Side-chain substitutions in a nanobody modelled against UPF0102 protein DHH42_05930

A loop tyrosine, the only aromatic residue at the site, marked the surface approached by a nanobody on UPF0102 protein DHH42_05930 from Eubacteriales. All structures and binding changes described here were predicted computationally, and none was measured.

Target sequence: MRAEGIRGESLAEGYLKSKGYKIIGRNEKLMGIEVDLIATAPDGDVCFIEVKSRTTYSYGYALEAVTPAKIARYKRFINLYTQIHRLYDKTLRIDVIAVSGDDVEHIENVGG

Starting nanobody: EVQLVESGGGLVQAGGSLRLSCAASGRTSGIESMGWFRQAPGKERTFVARIQIDDDITYYADSVKGRFTISRDNAKNTVYLQMNSLKPEDTAIYYCAAQEQEGYRIYAWYWGQGTQVTVSS

Structure prediction before any mutation:
Amino acid sequence: MRAEGIRGESLAEGYLKSKGYKIIGRNEKLMGIEVDLIATAPDGDVCFIEVKSRTTYSYGYALEAVTPAKIARYKRFINLYTQIHRLYDKTLRIDVIAVSGDDVEHIENVGG
Amino acid sequence: EVQLVESGGGLVQAGGSLRLSCAASGRTSGIESMGWFRQAPGKERTFVARIQIDDDITYYADSVKGRFTISRDNAKNTVYLQMNSLKPEDTAIYYCAAQEQEGYRIYAWYWGQGTQVTVSS
């Protein structure tokens, strides 16, 4: 993980905690797929969160967030994670947190 | 509402085979995966197999790989579990299950009523 990613993840984590989320996973890797943060939302949903800088966010990541290939990759991770952690009774979603300096934008349920 | 109805359970000797069926009815268009879970007496319900509706990609629990095969019939909204080389430890209530998806939101699994499979030694 690059140093700028570590700072962005710390800001994202602080933001999520301030909104009532509970962090349950950090930098999880399964079968070559990595998820930056996993958190339980106040409504009980389990969120799989990708943290991005705004310089990478402007064009490429917005498009990647809605592509079928991106969806399939995250779905594979979620299926494996669910089996390992037995999350069969939870609603799951994919979120993006964009970080620019100290500014944080949370984009819920990307692609949905 | 989606309703899941299992059939095909029963009593079978070790080494034998059974085929379970599950019919899904109602608003099935949101179903992304169907599968099977099982619950042995005094144990938690555990994953057995799943099939993804769009591409027929399958997943299996390690304990059943090579012995069980999940498949489906698109025309009938029906999912099957072919269980071969059955062992006494496969004795359980088998539940048909479905998982819906809307965008990136993946909803909790939901279950049918279950069908008993008993494997005698």

Both chains were numbered sequentially, without an antibody numbering scheme. The nanobody's framework lay against that tyrosine, target Tyr88. Its first and second binding loops, CDR1 and CDR2, faced the target helix bearing Lys75 and Asn79, while CDR3 ran alongside the strand containing Leu92 and Ile94. Each candidate carried substitutions in the nanobody and was compared with the working design, the best one up to that point.

The first candidate changed tyrosine 59 to isoleucine and tryptophan 109 to tyrosine. Tyr59, in CDR2, had grazed target Asn79, while Trp109, in CDR3, had rested on target Tyr88 and shared a backbone hydrogen bond with it. Predicted affinity went down. Tyr109 kept both interactions, but Ile59 made no lasting contact and nanobody Arg50 lost its hydrogen bond to target Asn79, which may explain the decline.

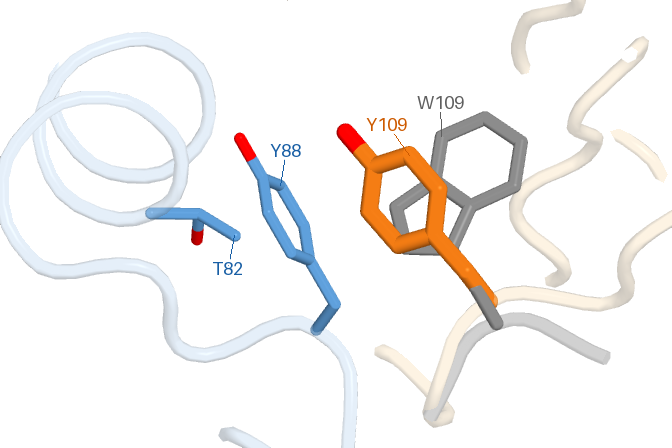
Tryptophan 109 to tyrosine near target Thr82 and Tyr88, with the old side chain gray, the new one orange and target residues blue. The close-ups each come from a single predicted structure, whose polar contacts are dashed; some don't hold up in repeat predictions, and the text doesn't count them.

Next came glycine 103 to arginine, at a CDR3 position without stable target contact. In the model, this seemed to hurt binding severely, and no reliable complex emerged. The loop may need glycine's flexibility or small size here.

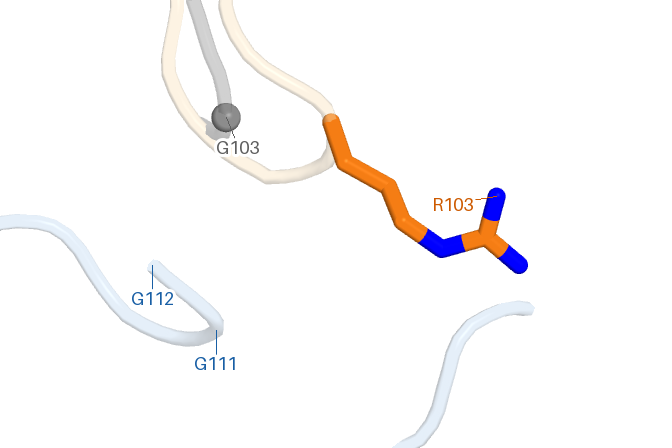
Glycine 103 to arginine near target Gly111 and Gly112.

Arginine 50 to leucine was paired with arginine 105 to lysine. Arg50 had hydrogen-bonded to target Asn79. Arg105, in CDR3, had formed a salt bridge with target Asp45, lain against Thr91 near the like-charged Arg93, and made a backbone hydrogen bond to Asn109. The variant showed greatly reduced predicted binding and could not be placed confidently. Leucine cannot supply a side-chain hydrogen bond, and lysine keeps arginine's charge without its shape, so either could have been responsible.

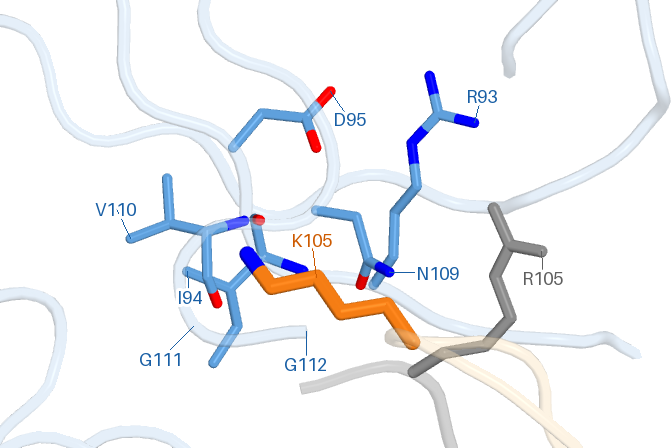
Arginine 105 to lysine, overlaid on the working design's pose, near target Arg93, Asp95 and Asn109.

Another candidate combined tyrosine 104 to proline with tyrosine 107 to tryptophan, both in CDR3. Tyr104 had nestled among target Ile71, Ile94, Val110 and Gly111, and Tyr107 against Thr91. Predicted affinity fell sharply, leaving the binding mode uncertain. Proline restricts the backbone and lacks an amide hydrogen, which probably suited this stretch poorly, though tryptophan may have contributed.

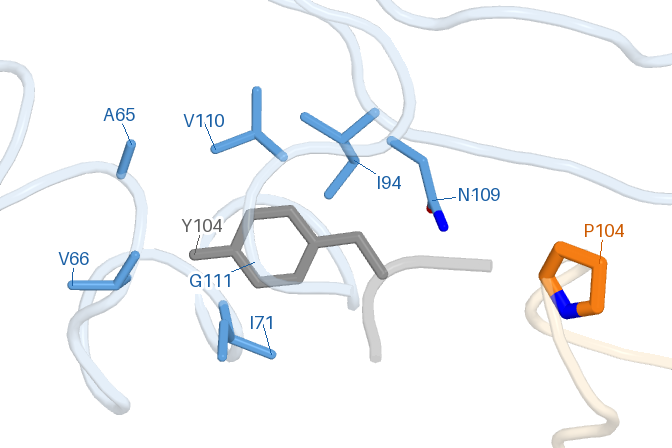
Tyrosine 104 to proline, overlaid on the working design's pose, near target Ile71, Ile94 and Val110.

Tyrosine 59 to phenylalanine, glycine 103 to serine and arginine 105 to glutamate were tested together. Of the old residues, only Arg105 had engaged the target firmly, notably at Asp45. The set appeared very harmful to modelled binding and gave no dependable structure. Repulsion between Glu105 and target Asp45 was one plausible cause.

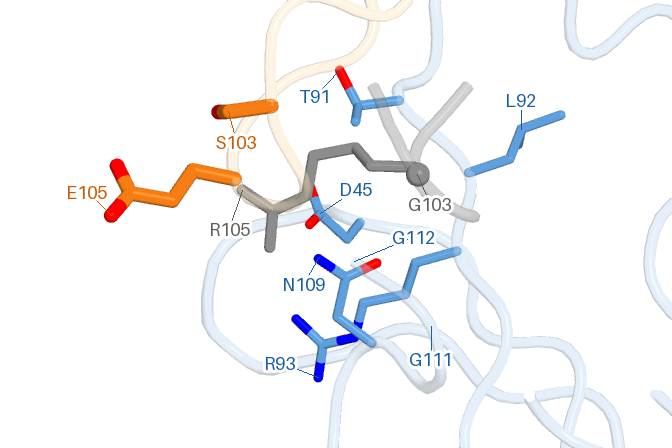
Arginine 105 to glutamate and glycine 103 to serine, overlaid on the working design's pose, near target Asp45, Arg93 and Gly111.

Isoleucine 106 to leucine altered a CDR3 residue that had touched target Ile78 and paired its backbone with Leu92. This variant showed improved predicted binding and became the working design. Leu106 retained both contacts, and nanobody Tyr104 gained a backbone hydrogen bond with target Ile94. Moving the side-chain branch away from the backbone may have let the loop settle along the strand.

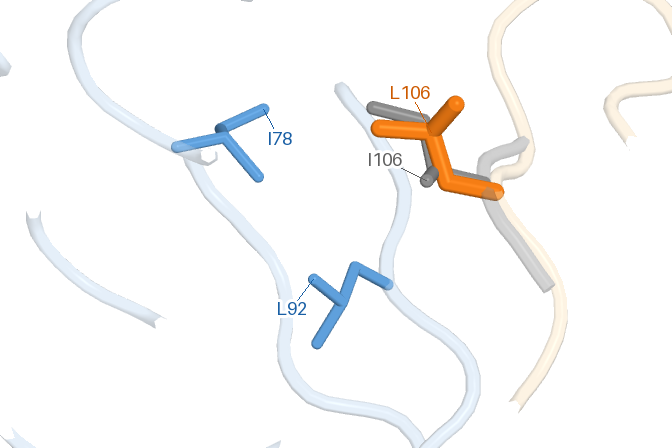
Isoleucine 106 to leucine near target Ile78 and Leu92.

Tyrosine 107 to glutamate and tryptophan 109 to phenylalanine replaced the rings lying on target Thr91 and Tyr88, respectively. Predicted affinity dropped steeply. Glu107 hydrogen-bonded to Thr91 and Phe109 preserved the old contacts, but nanobody Phe47 left target Tyr88 and the backbone bond between Tyr104 and target Ile94 disappeared. These losses suggested a loosening across the interface.

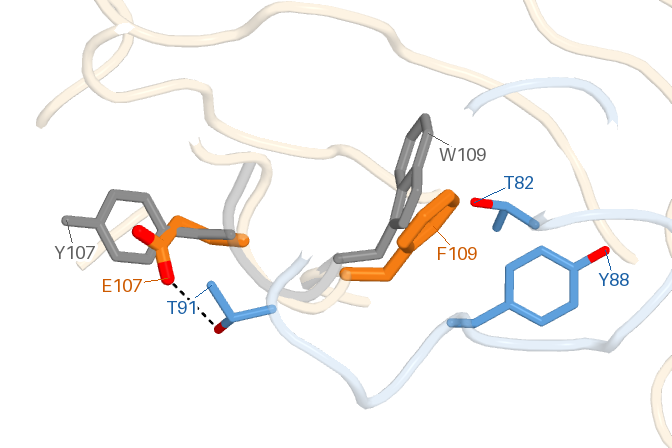
Tyrosine 107 to glutamate and tryptophan 109 to phenylalanine near target Tyr88 and Thr91.

Glutamate 32 to tryptophan, in CDR1, accompanied aspartate 54 to glutamine, in CDR2. Glu32 had leaned on target Lys75 in a salt bridge, and Asp54 had brushed the same lysine. Computationally, the pair seemed to weaken binding greatly, and no convincing arrangement was found. Removing both negative charges beside Lys75 was a likely cause, as was the added bulk.

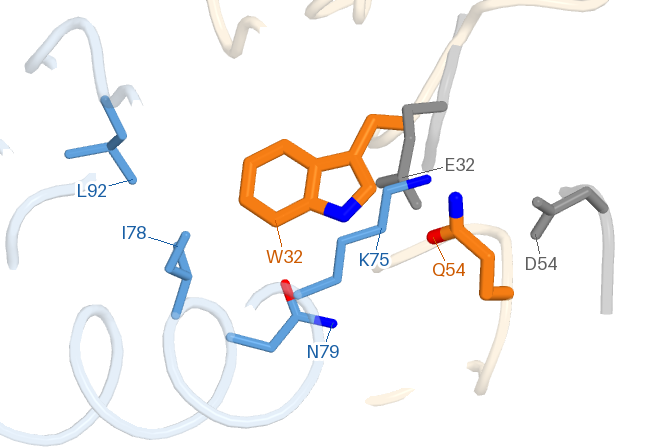
Glutamate 32 to tryptophan and aspartate 54 to glutamine near target Lys75 and Asn79.

The following candidate carried arginine 50 to lysine, tyrosine 104 to methionine and arginine 105 to isoleucine. The old residues had engaged target Asn79, the Ile71 and Ile94 patch, and Asp45, respectively. It showed much poorer predicted binding, with no trustworthy placement. Isoleucine could not have kept the salt bridge, but the three effects were inseparable.

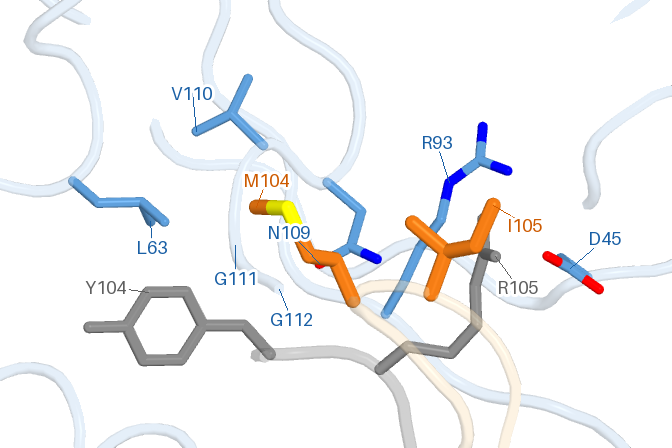
Tyrosine 104 to methionine and arginine 105 to isoleucine, overlaid on the working design's pose, near target Asp45, Arg93 and Val110.

Tyrosine 59 to asparagine was combined with tyrosine 104 to phenylalanine. Tyr59 had by now rested on target Asn79 and Leu80, and Tyr104 on Ile71, Ile94 and Gly111. Predicted affinity went up, and both substitutions were carried forward. Phe104 kept its backbone bonds and also reached Val110, perhaps fitting this nonpolar patch better without a hydroxyl. However, Asn59 only skimmed target Asn79 and Gln83, nanobody Arg50 and Gln52 lost their hydrogen bonds to Asn79, and Leu106 left target Ile78, so contacts did not fully explain the gain.

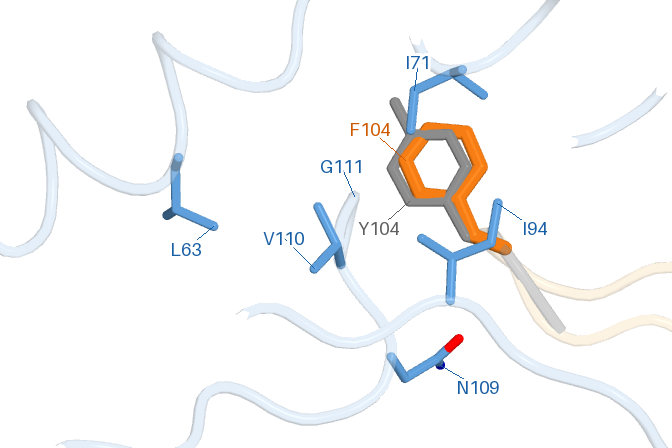
Tyrosine 104 to phenylalanine near target Ile71, Ile94 and Val110.

Arginine 50 to serine, glutamine 52 to histidine and phenylalanine 104 to tyrosine followed. Arg50 had lain against target Asn79, Gln52 had been marginally near Lys75 and Asn79, and Phe104 had covered the nonpolar patch. Modelled binding seemed to suffer badly, and the complex was poorly defined. Since Tyr104 had been accommodated earlier, suspicion fell mainly on the CDR2 substitutions.

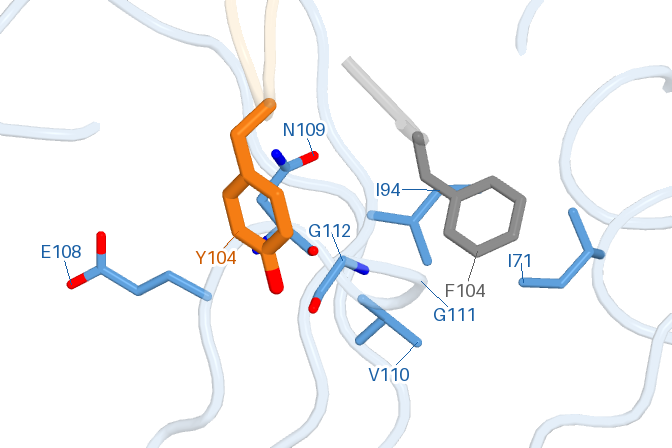
Phenylalanine 104 to tyrosine, overlaid on the working design's pose, near target Ile71, Ile94 and Val110.

Leucine 106 to valine shortened a residue whose remaining contact was its backbone bond with target Leu92. The variant showed markedly reduced predicted binding. That bond survived and nanobody Gln52 regained target Asn79, but Glu32 and Gln101 lost their salt bridge and hydrogen bond, respectively, to target Lys75. A short, beta-branched side chain may have supported the neighbouring loops less well.

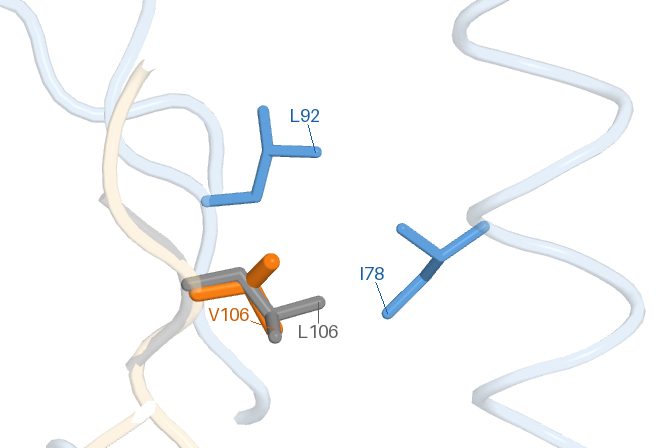
Leucine 106 to valine near target Ile78 and Leu92.

Phenylalanine 104 to glutamate replaced the ring among target Ile71, Ile94, Val110 and Gly111. Predicted affinity went down drastically, and the model could not settle on a complex. Burying a charge against this nonpolar surface was probably costly.

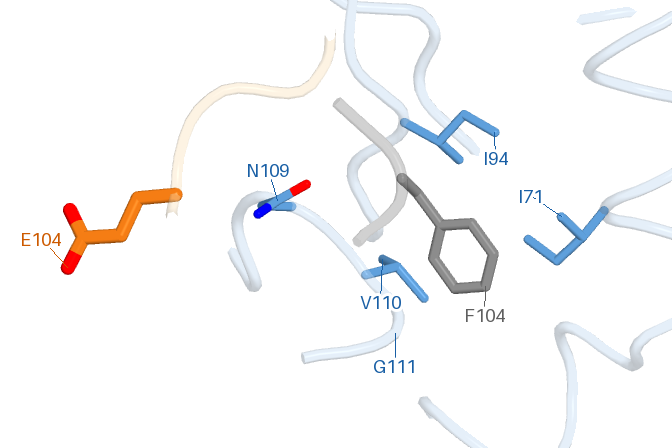
Phenylalanine 104 to glutamate, overlaid on the working design's pose, near target Ile71, Ile94 and Val110.

Phenylalanine 104 to asparagine exchanged the same ring for a neutral amide. This seemed roughly neutral for predicted binding, and phenylalanine was retained. Asn104 touched the same patch and lost the backbone bond with target Ile94, but its side chain hydrogen-bonded to the backbone of Val110, possibly in compensation. A ring was apparently not required.

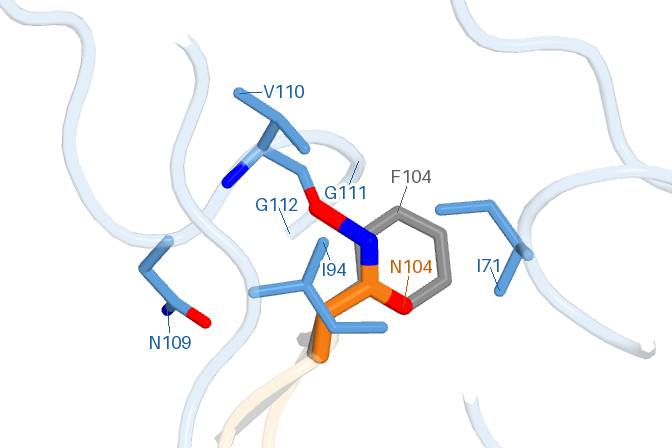
Phenylalanine 104 to asparagine near target Ile71, Ile94 and Val110.

Phenylalanine 104 to valine, leucine 106 to tryptophan and tyrosine 107 to lysine were introduced together. The old residues had met the target at the nonpolar patch, the Leu92 backbone and Thr91, respectively. The variant showed improved predicted binding and became the working design. Val104 still covered the patch, Trp106 spread across target Ile71, Lys75, Ile78 and Ile94, and both kept their backbone pairing with the strand. Lys107 scarcely met the target. The smaller valine may have made room for tryptophan between helix and strand, although no substitution was tested alone.

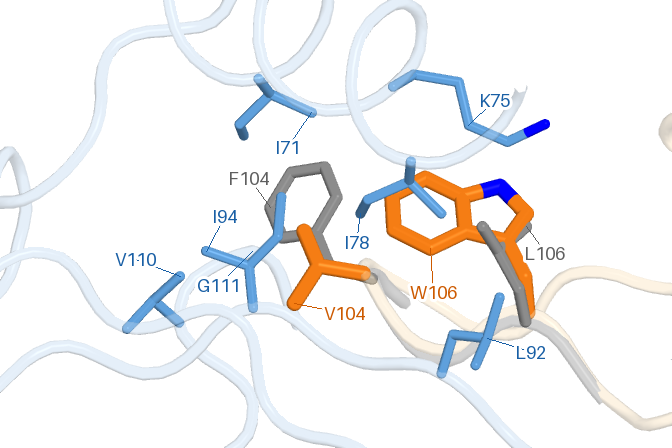
Phenylalanine 104 to valine and leucine 106 to tryptophan near target Ile71, Lys75, Ile78 and Ile94.

Glycine 103 to serine, valine 104 to threonine and lysine 107 to arginine came next. Only Val104 had made substantial contact, around target Ile71 and Ile94. Predicted affinity fell a long way. The nanobody shifted, Thr104 held only a hydrogen bond to target Asn109, and Arg105 lost its salt bridge with target Asp45. Ser103 and Arg107 found no steady partners. The lost glycine or threonine's hydroxyl may have displaced the loop.

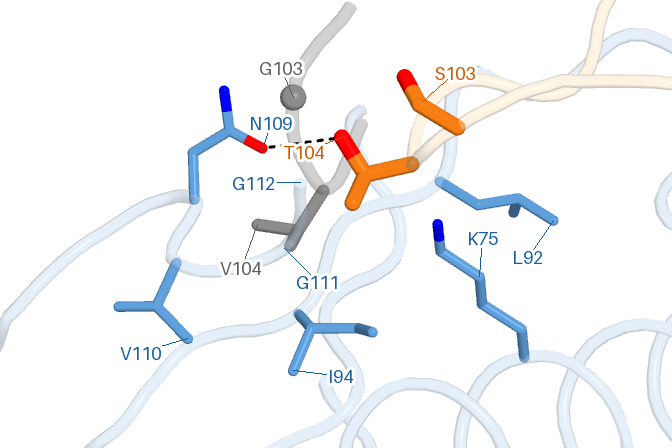
Glycine 103 to serine and valine 104 to threonine near target Ile94, Asn109 and Val110.

Arginine 50 to serine and glutamate 102 to arginine were joined with valine 104 to threonine. Arg50 had hydrogen-bonded to target Asn79 near Lys75, Glu102 in CDR3 had grazed target Asn109, and Val104 had occupied the patch. The combination appeared strongly detrimental in the model, which offered no credible complex. Ser50 and Thr104 had each appeared in another poor candidate, but never alone, so the cause remained open.

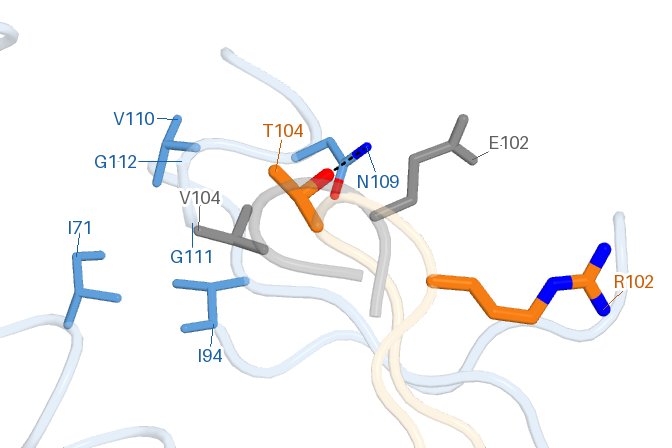
Valine 104 to threonine and glutamate 102 to arginine near target Ile94, Asn109 and Val110.

Arginine 105 to tryptophan altered the residue that bridged to target Asp45 and lay along Thr91 and Arg93. The variant showed far weaker predicted binding and no secure placement. Any relief of repulsion from Arg93 was presumably outweighed by the missing salt bridge or the ring's bulk.

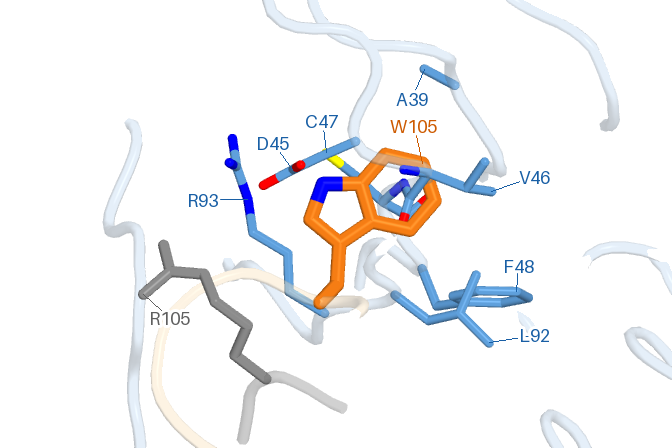
Arginine 105 to tryptophan, overlaid on the working design's pose, near target Asp45, Leu92 and Arg93.

Glutamate 32 to asparagine, valine 104 to tyrosine and lysine 107 to glycine made up another candidate. Glu32 had paired with target Lys75, Val104 had sat in the patch, and Lys107 had skimmed Lys90 and Thr91. Predicted affinity went down. Asn32 gave up the salt bridge, though nanobody Asp54 formed one instead, and Tyr104 kept most of the patch. Nanobody Tyr60 lost a backbone hydrogen bond to target Gln83, and Ala108 left target Lys90, perhaps because glycine loosened the loop.

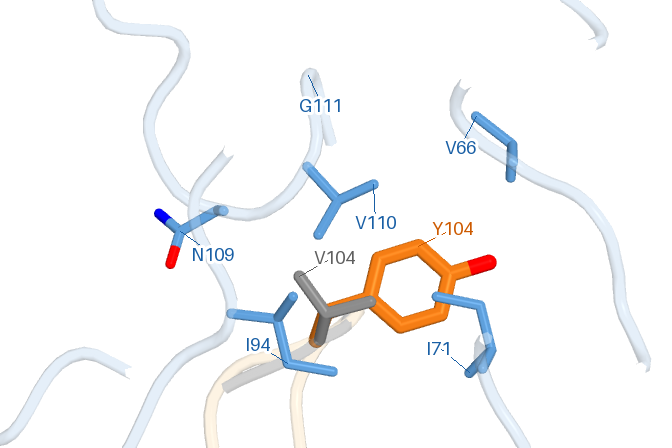
Valine 104 to tyrosine near target Ile71, Ile94 and Val110.

The best design overall carried tyrosine 59 to asparagine, tyrosine 104 to valine, isoleucine 106 to tryptophan and tyrosine 107 to lysine. It was predicted to bind far better than the starting nanobody, with a confidently modelled interface.

Final nanobody: EVQLVESGGGLVQAGGSLRLSCAASGRTSGIESMGWFRQAPGKERTFVARIQIDDDITNYADSVKGRFTISRDNAKNTVYLQMNSLKPEDTAIYYCAAQEQEGVRWKAWYWGQGTQVTVSS

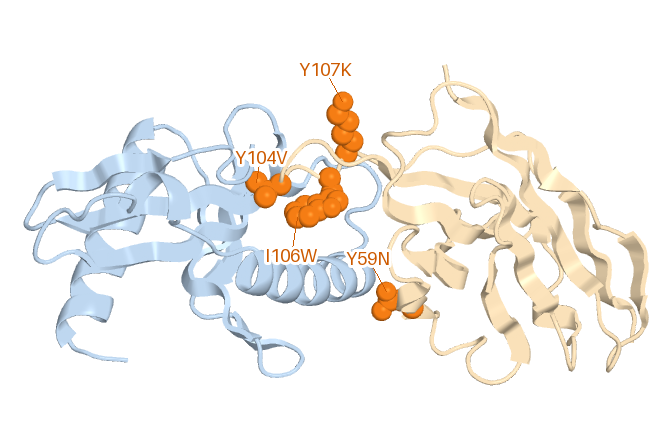
The final complex, with the target pale blue, the nanobody pale orange and side chains differing from the start as orange spheres.

The predictions favored a CDR3 whose backbone paired with target Leu92 and Ile94, with an uncharged residue at nanobody position 104 against the Ile71 patch and a large hydrophobic one at 106, best seen as valine with tryptophan. They favored arginine at 105 facing target Asp45 and glycine at 103, since every candidate replacing either fared much worse. Nanobody Phe37, Phe47 and Trp109 supplied aromatic cover for target Tyr88, Glu32 countered Lys75, and Arg50 and Gln52 bonded to Asn79, though the evidence for these came from contacts and combined substitutions. Positions 59 and 107 did not need tyrosine. The clearest choices to avoid were arginine at 103, glutamate at 104, tryptophan at 105 and valine at 106, each of which alone greatly weakened predicted binding.